# Questions for a minibinder on the HrpB1 family type III secretion system apparatus protein

Target, HrpB1 family protein from Burkholderiaceae: MNKQCDYTNCSQELVGALTELVRMALVDQFPQPRVEIGDSEHLLEALHAMRPKLGELSLFDGFTYIVKGQWHDAIAVFEALVARSVCMPGSRAMLVYCLGSSGNSDWRIVANQALDEPLSADANLLISSVTALQDMKQVRAEGAVSGKFVIPESVRPFAEMSAAQHGVQFAAPPLAEVNHANVEIPLNGYLRL

Starting binder, 63 residues: MDDDDDDDEEFEEAEEAFAEFLEEALDRYYDDDIDDDDIDFEILLDILLYLFLKRLVKKFFRR

Predicted starting complex, target first:
Amino acid sequence: MNKQCDYTNCSQELVGALTELVRMALVDQFPQPRVEIGDSEHLLEALHAMRPKLGELSLFDGFTYIVKGQWHDAIAVFEALVARSVCMPGSRAMLVYCLGSSGNSDWRIVANQALDEPLSADANLLISSVTALQDMKQVRAEGAVSGKFVIPESVRPFAEMSAAQHGVQFAAPPLAEVNHANVEIPLNGYLRL
Amino acid sequence: MDDDDDDDEEFEEAEEAFAEFLEEALDRYYDDDIDDDDIDFEILLDILLYLFLKRLVKKFFRR
């Protein structure tokens, strides 16, 4: 008779409940964490044991490394997800963000790779925002030397949308259509600060 | 002020438009304007990352 030593036999209800706990601990309440990051990592370890073939769990692993500022480890996670085509196109967008945030110029190569595949509107927004930010930094640095500032092409779509319609949504669906109740803006808990 | 500042003014307007666009996106999530002069572009992008990750997780883990 099989005792309950095999974690893969845990019910979908239990796995679902633990997944919600990890989401709440990492994503929904991050600026004021109620659970130590190590406790979230322990829950993730249990989830991996329960569902060893559920590759989407690696989204939480990567985000945990982002929260800890461990960019090399975060990049490795999202590179693996991209290589296996898991959680696409989101995993590529996360990889672009991590590379850009860590100062690794390879972010542009990865962002260009995204152009060869279908993008969701939200993934396109994140990649486009990273690109616009990085290009503005580069133009500012070059302009400090040359005295000339050229608006990057990556910024122009944002400027045109803002000018044409105040409150213009991103792509469909607009971000304003999502539930606001579960999002908090940290004042002094930003990952990279 | 003078004539050689026209390129700088256009670039500053583009930066303001980008920041305004990000703030409007964040306002859609919170019902309130983000009105902290200390917030820079990288902070706004990090907040966008949190919102993106929330949507991504919801898509694959539905609840």

Structures and verdicts on binding alike are computed here, not measured.

## Both helices and the C-terminal tail

What happens with Glu20Asp + Leu48Phe + Arg63Tyr? In the starting binder, Glu20 hydrogen-bonds to the target's Ser162, Leu48 packs on its Leu125, and Arg63, in the tail, only grazes its Glu20.

The trio is predicted to be deleterious, so the start remains the current lead. The model finds no placement it trusts for this variant, leaving no new contacts to read and no way to single out one replacement.

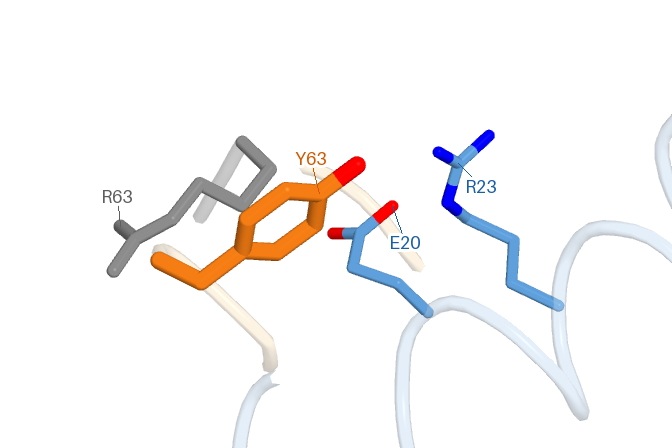
Close-up of Arg63Tyr near the target's Glu20 and Arg23, with the old side chain gray, the new one orange and the target's residues blue. Each close-up shows one of several predicted models, with close polar atoms joined by dashes; the text counts only contacts that most of the models share.

Can the binder take Asp8Phe + Glu10Ser + Leu45Asp? Asp8 lies against the target's Phe149, Glu10 lightly touches Ile151, and Leu45, on helix 2, packs on Tyr97, Ser129 and Val130.

This trial, too, is predicted to be deleterious, and the lead stands. Again there is no reliable pose. One plausible factor is Leu45Asp, which would put a negative charge where a greasy side chain had been packed, though the other two replacements may share the blame.

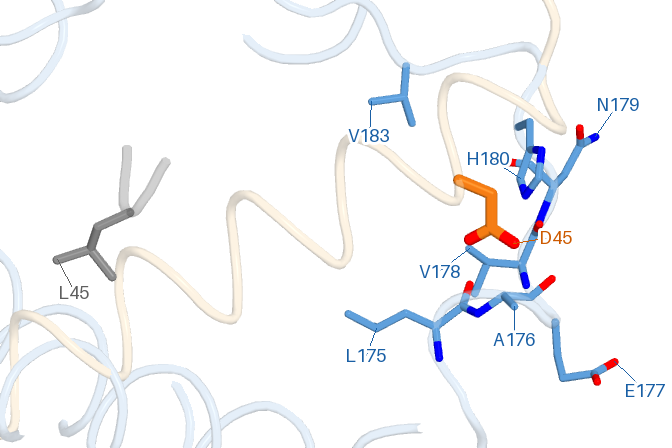
Close-up of Leu45Asp, with the target's Leu175 to His180 and Val183 drawn.

What if the changes are Asp8Glu + Lys58Asn? Asp8 touches the target's Phe149; Lys58, on helix 2, has no steady partner.

The pair is predicted to be beneficial and becomes the current lead. Glu8 keeps Phe149 and adds a salt bridge to the target's Arg140, while Asn58 lightly touches Arg23. The longer acid probably helps by pairing with Arg140, but the whole pose shifts and the two replacements are not separated.

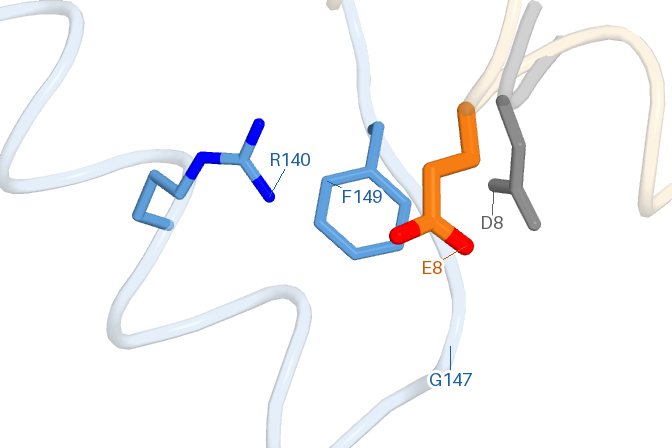
Close-up of Asp8Glu beside the target's Arg140, Gly147 and Phe149.

## The outward-facing positions

Would Asp2Asn + Glu20Leu suit the lead? Asp2, in the loop before helix 1, touches nothing steadily, and Glu20 now makes only slight contact with the target's Ser162.

The prediction is strongly deleterious, so both replacements are dropped. Leu20 packs on the target's His166, and Asn2 is as free of contacts as Asp2 was. An added contact alongside so large a loss is a puzzle that the contacts do not solve.

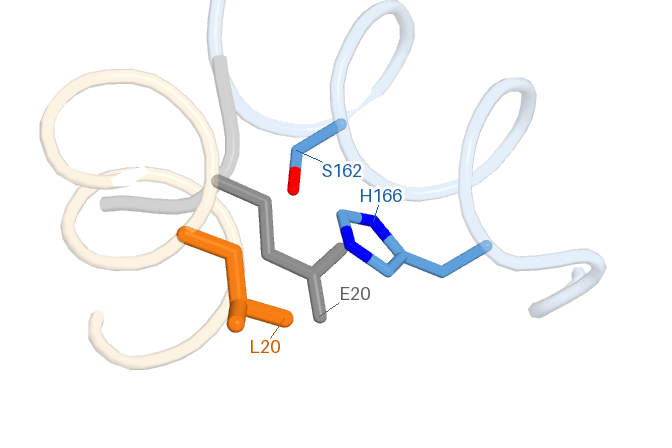
Close-up of Glu20Leu near the target's Ser162 and His166.

How about Arg28Trp + Arg55Gln? Arg28, on helix 1, has no steady contact, whereas Arg55, on helix 2, forms a salt bridge with the target's Asp122.

Together they are predicted to be deleterious, and the lead is unchanged. Trp28 finds no steady partner. Gln55 still rests against Asp122 but is uncharged, so the loss of that salt bridge is a likely contributor, in a pose that also shifts.

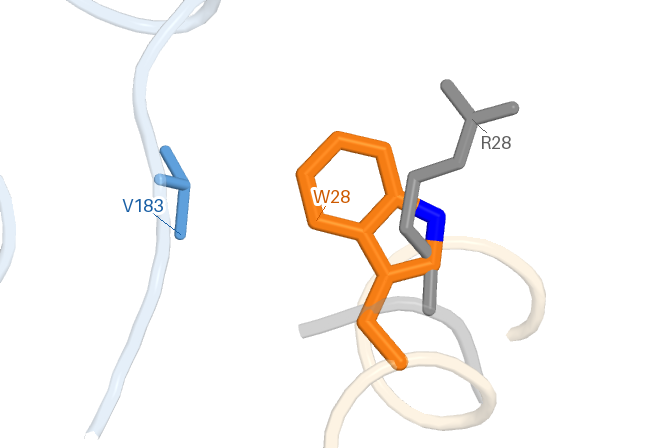
Close-up of Arg28Trp, with the target's Val183 drawn.

## The aromatic face of helix 1

Can its aromatic residues change as Phe11Tyr + Phe18Leu + Phe21Asp? Phe11 packs on the target's Met136, Val139, Arg140, Phe149, Ile151 and Pro152; Phe18 on Ser129, Ala132, Met136 and Phe158; Phe21 on Phe158 and Met161.

This trial is predicted to be strongly deleterious, and the lead holds. No trustworthy pose emerges. Placing the charge of Asp21 against greasy Phe158 and Met161 is an obvious suspect, but the trial cannot isolate it.

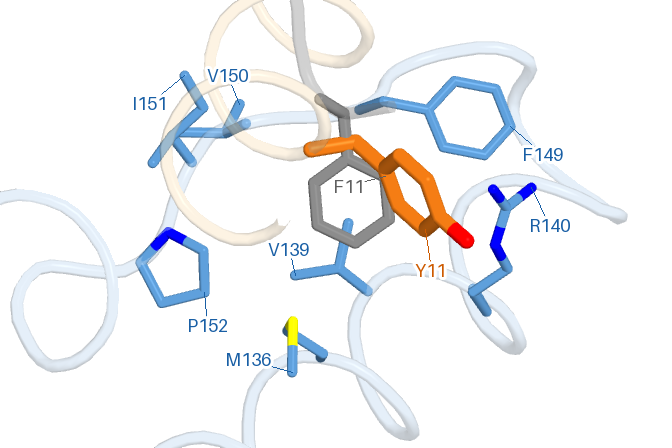
Close-up of Phe11Tyr among the target's Met136, Val139, Arg140, Phe149, Val150, Ile151 and Pro152.

And Phe11Glu + Tyr30Leu + Phe61Tyr? Phe11 has the same broad set of partners, Tyr30 grazes the target's Asp122, and Phe61, near the end of helix 2, packs on Thr19, Glu56, Leu57 and Phe60.

A strongly deleterious effect is predicted, and the lead stays put. With no confident placement, the cause can only be inferred: Glu11 would set a charge among mostly nonpolar residues.

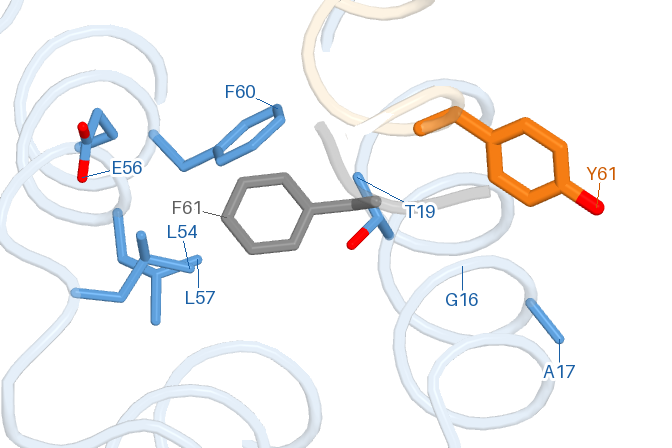
Close-up of Phe61Tyr, with the target's Gly16, Ala17, Thr19, Leu54, Glu56, Leu57 and Phe60 drawn.

Does a smaller greasy residue serve, in Phe11Leu + Glu42Ser? Besides Phe11's contacts, this trial touches Glu42, on helix 2, which makes a salt bridge with the target's Lys137.

The pair is predicted to be strongly deleterious and is not kept. The pose is unreliable once more. Ser42 cannot offer the charge that paired with Lys137, which may matter, but Leu11 is not cleared by this trial alone.

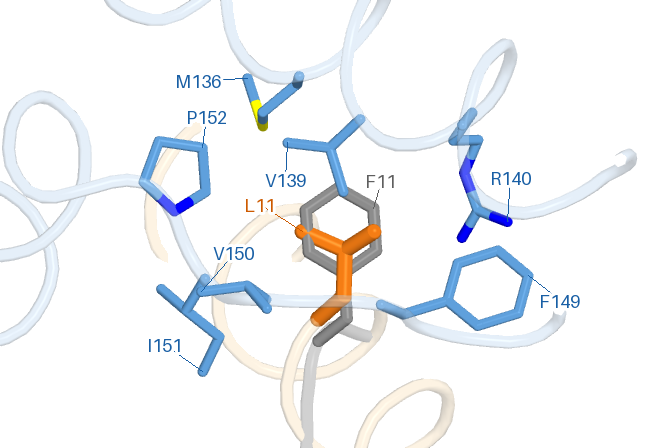
Close-up of Phe11Leu with the target's Met136, Val139, Arg140, Phe149, Val150, Ile151 and Pro152.

What if the same Phe11Leu comes with Leu49Ala + Val57Ile? On helix 2, Leu49 packs on the target's Met94 and Tyr97, and Val57 on Arg23 and Phe60.

This combination is predicted to be beneficial; all three replacements enter the current lead. Leu11 keeps only Arg140 and Phe149, and Ala49 only Tyr97, but Ile57 reaches Val27, Leu59, Phe60 and Phe63, and the binder's Leu53 gains Phe78. The larger Ile57 perhaps repays what the two smaller residues give up.

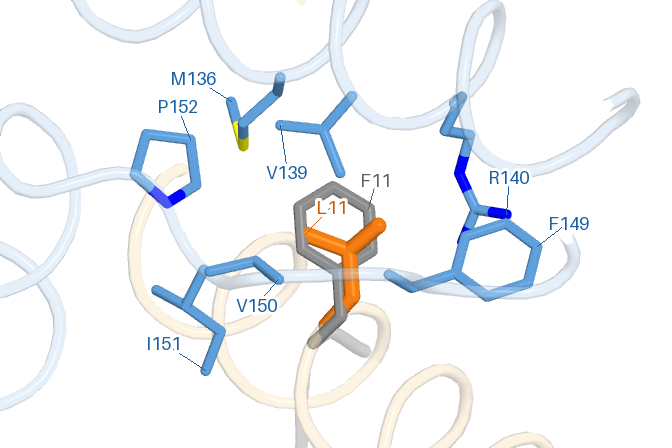
Close-up of Phe11Leu in this combination, with the target's Met136, Val139, Arg140, Phe149, Val150, Ile151 and Pro152 drawn.

## The middle of helix 2

Is there room for more bulk through Asp7Met + Asp46Trp? Asp7, on helix 1, touches the target's Phe149, and Asp46 hydrogen-bonds to its Tyr97.

The pair is predicted to be deleterious, so the lead keeps both acids. Met7 touches Phe149 and Ile151, and Trp46 packs on Ile66. The likeliest cost is the hydrogen bond to Tyr97, which is gone.

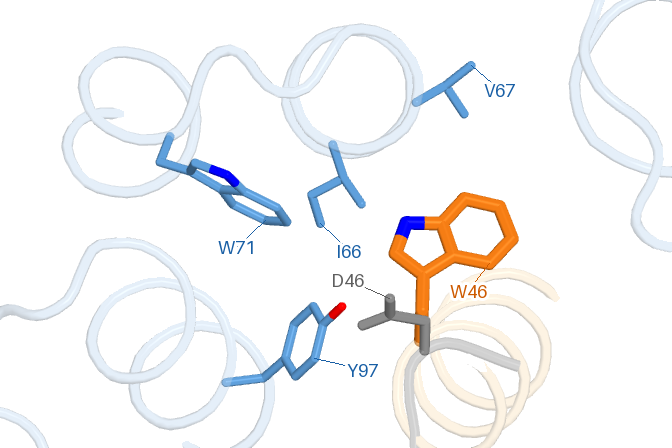
Close-up of Asp46Trp near the target's Ile66, Val67, Trp71 and Tyr97.

What of Glu8Ile + Asp46Met + Phe52Tyr? Glu8 pairs with the target's Arg140 and touches Phe149, Asp46 holds Tyr97, and Phe52 packs on Gly90, Ala93, Met94, Asp122, Ala123 and Leu126.

Here too the prediction is deleterious, and nothing carries forward. Ile8 keeps Phe149 but not the salt bridge; Met46 merely brushes Phe30 and Tyr97. Tyr52 retains every partner of Phe52. Lost polar pairings at positions 8 and 46 are therefore the more visible candidates.

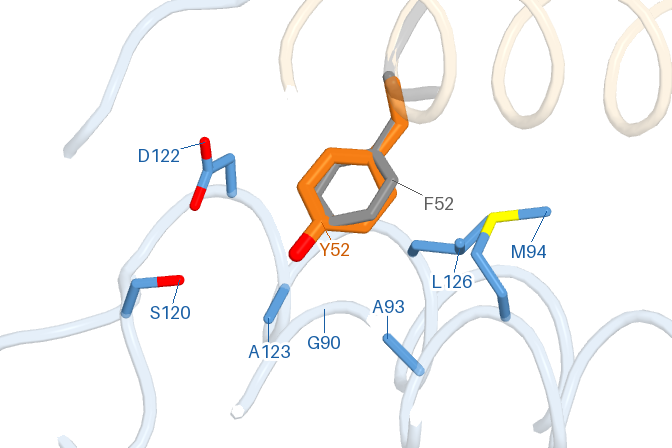
Close-up of Phe52Tyr with the target's Gly90, Ala93, Met94, Ser120, Asp122, Ala123 and Leu126.

Does an aromatic ring work at position 55, in Glu24His + Arg55Tyr? Glu24, on helix 1, has no steady contact, and Arg55 now only skims the target's Asp122.

The trial is predicted to be deleterious, and the lead is retained. Tyr55 skims Asp122 just as Arg55 did, and His24 touches nothing steadily. Losing a positive charge near Asp122 may hurt, but the contacts scarcely explain the result.

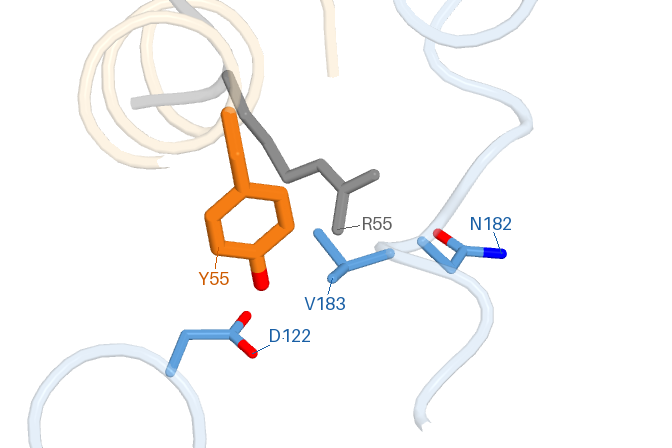
Close-up of Arg55Tyr near the target's Asp122, Asn182 and Val183.

## Around Asp122 and the neighboring groove

What does Tyr29Arg + Leu48Phe do? Tyr29, on helix 1, packs on the target's Leu175 and hydrogen-bonds to its backbone; Leu48 packs on Leu125 and Leu126.

The two are predicted to be beneficial and join the current lead. Arg29 forms a salt bridge with the target's Asp122 and packs on Leu125, while Phe48 keeps both leucines. The new charge pairing is a reasonable explanation, even though Glu8 loses its salt bridge with Arg140.

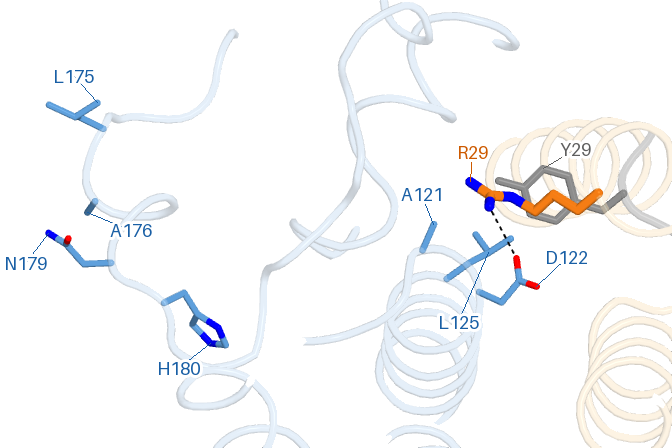
Close-up of Tyr29Arg with the target's Ala121, Asp122, Leu125, Leu175, Ala176, Asn179 and His180.

Could a charge also replace a ring, in Glu10Gln + Glu20Leu + Phe60Arg? Glu10 grazes the target's Ile151, Glu20 has no steady contact, and Phe60 packs on Glu56, Leu59 and Cys87.

The trio is predicted to be deleterious, and the lead remains. Arg60 gains a salt bridge with the target's Glu56 but gives up Leu59 and Cys87, so lost greasy packing may outweigh the new pairing. Gln10 and Leu20 show no change in contact.

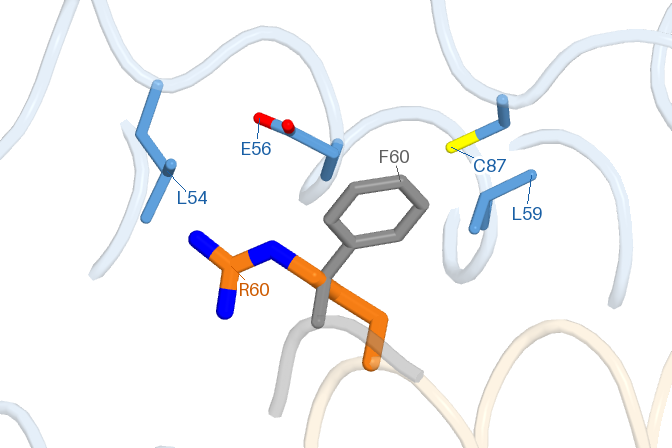
Close-up of Phe60Arg near the target's Leu54, Glu56, Leu59 and Cys87.

Are the tyrosine hydroxyls dispensable, as Glu10Gln + Tyr30Phe + Tyr50Met would test? Tyr30 hydrogen-bonds to the target's Asp122; Tyr50 does so to the backbone of Val27 and packs on Phe30 and Phe63.

This trial is predicted to be strongly deleterious, and its replacements are discarded. Phe30 loses steady contact altogether. Met50 keeps its two phenylalanines and adds Ile66, but not the hydrogen bond. Two lost hydrogen bonds offer a likely reason.

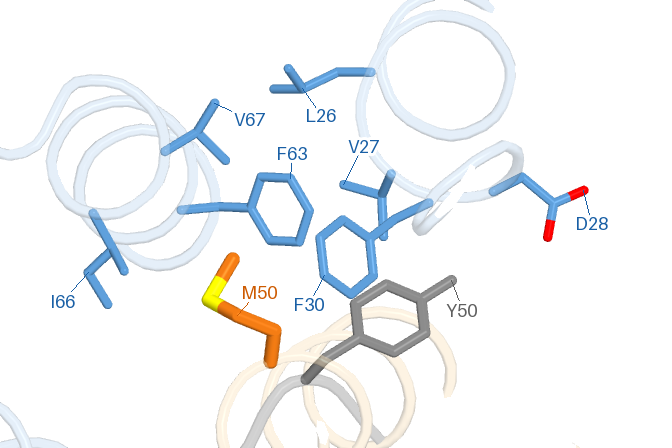
Close-up of Tyr50Met with the target's Leu26, Val27, Asp28, Phe30, Phe63, Ile66 and Val67.

The best design overall is thus the lead set by Tyr29Arg + Leu48Phe, predicted to be strongly beneficial relative to the start.

Final binder: MDDDDDDEEELEEAEEAFAEFLEEALDRRYDDDIDDDDIDFEILLDIFAYLFLKRLINKFFRR

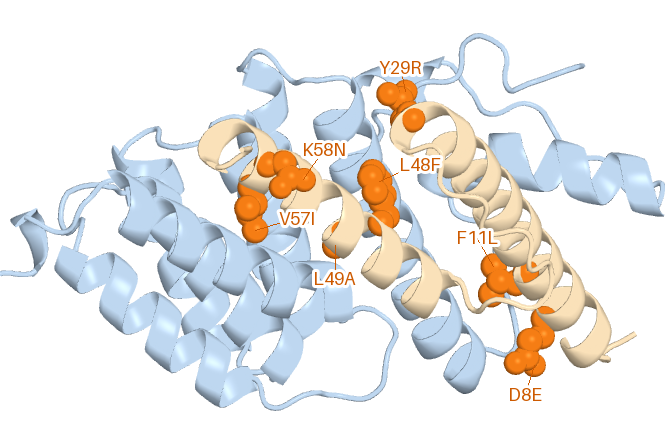
The whole final complex, with the target pale blue, the binder pale orange and the side chains that differ from the start as orange spheres.

## What this target wants from a binder

The predictions favor two helices with greasy faces and well-placed polar partners. On helix 1, positions 11, 18 and 21 meet the target's Phe149 and Phe158 regions and call for nonpolar side chains. Leu11 works in the final design, though it also appears in a losing pair. On helix 2, Leu45, Phe48, Phe52, Leu53, Ile57, Phe60 and Phe61 carry much of the packing; Ala49 is small but accepted.

Around that core, the predictions favor Arg29 and Arg55 facing the target's Asp122, Glu15 facing Arg140, and Glu42 facing Lys137. Asp46 and Tyr30 should keep their hydrogen bonds to Tyr97 and Asp122, and Tyr50 its bond to the backbone of Val27. Glu8 is a good choice, although its salt bridge comes and goes.

Best avoided are charges buried in greasy contacts, and greasy substitutes for polar residues that already have a partner. Leu20 is also a poor bet, having appeared only in losing combinations. Most of these lessons come from replacements made together, so each is a lean rather than a rule.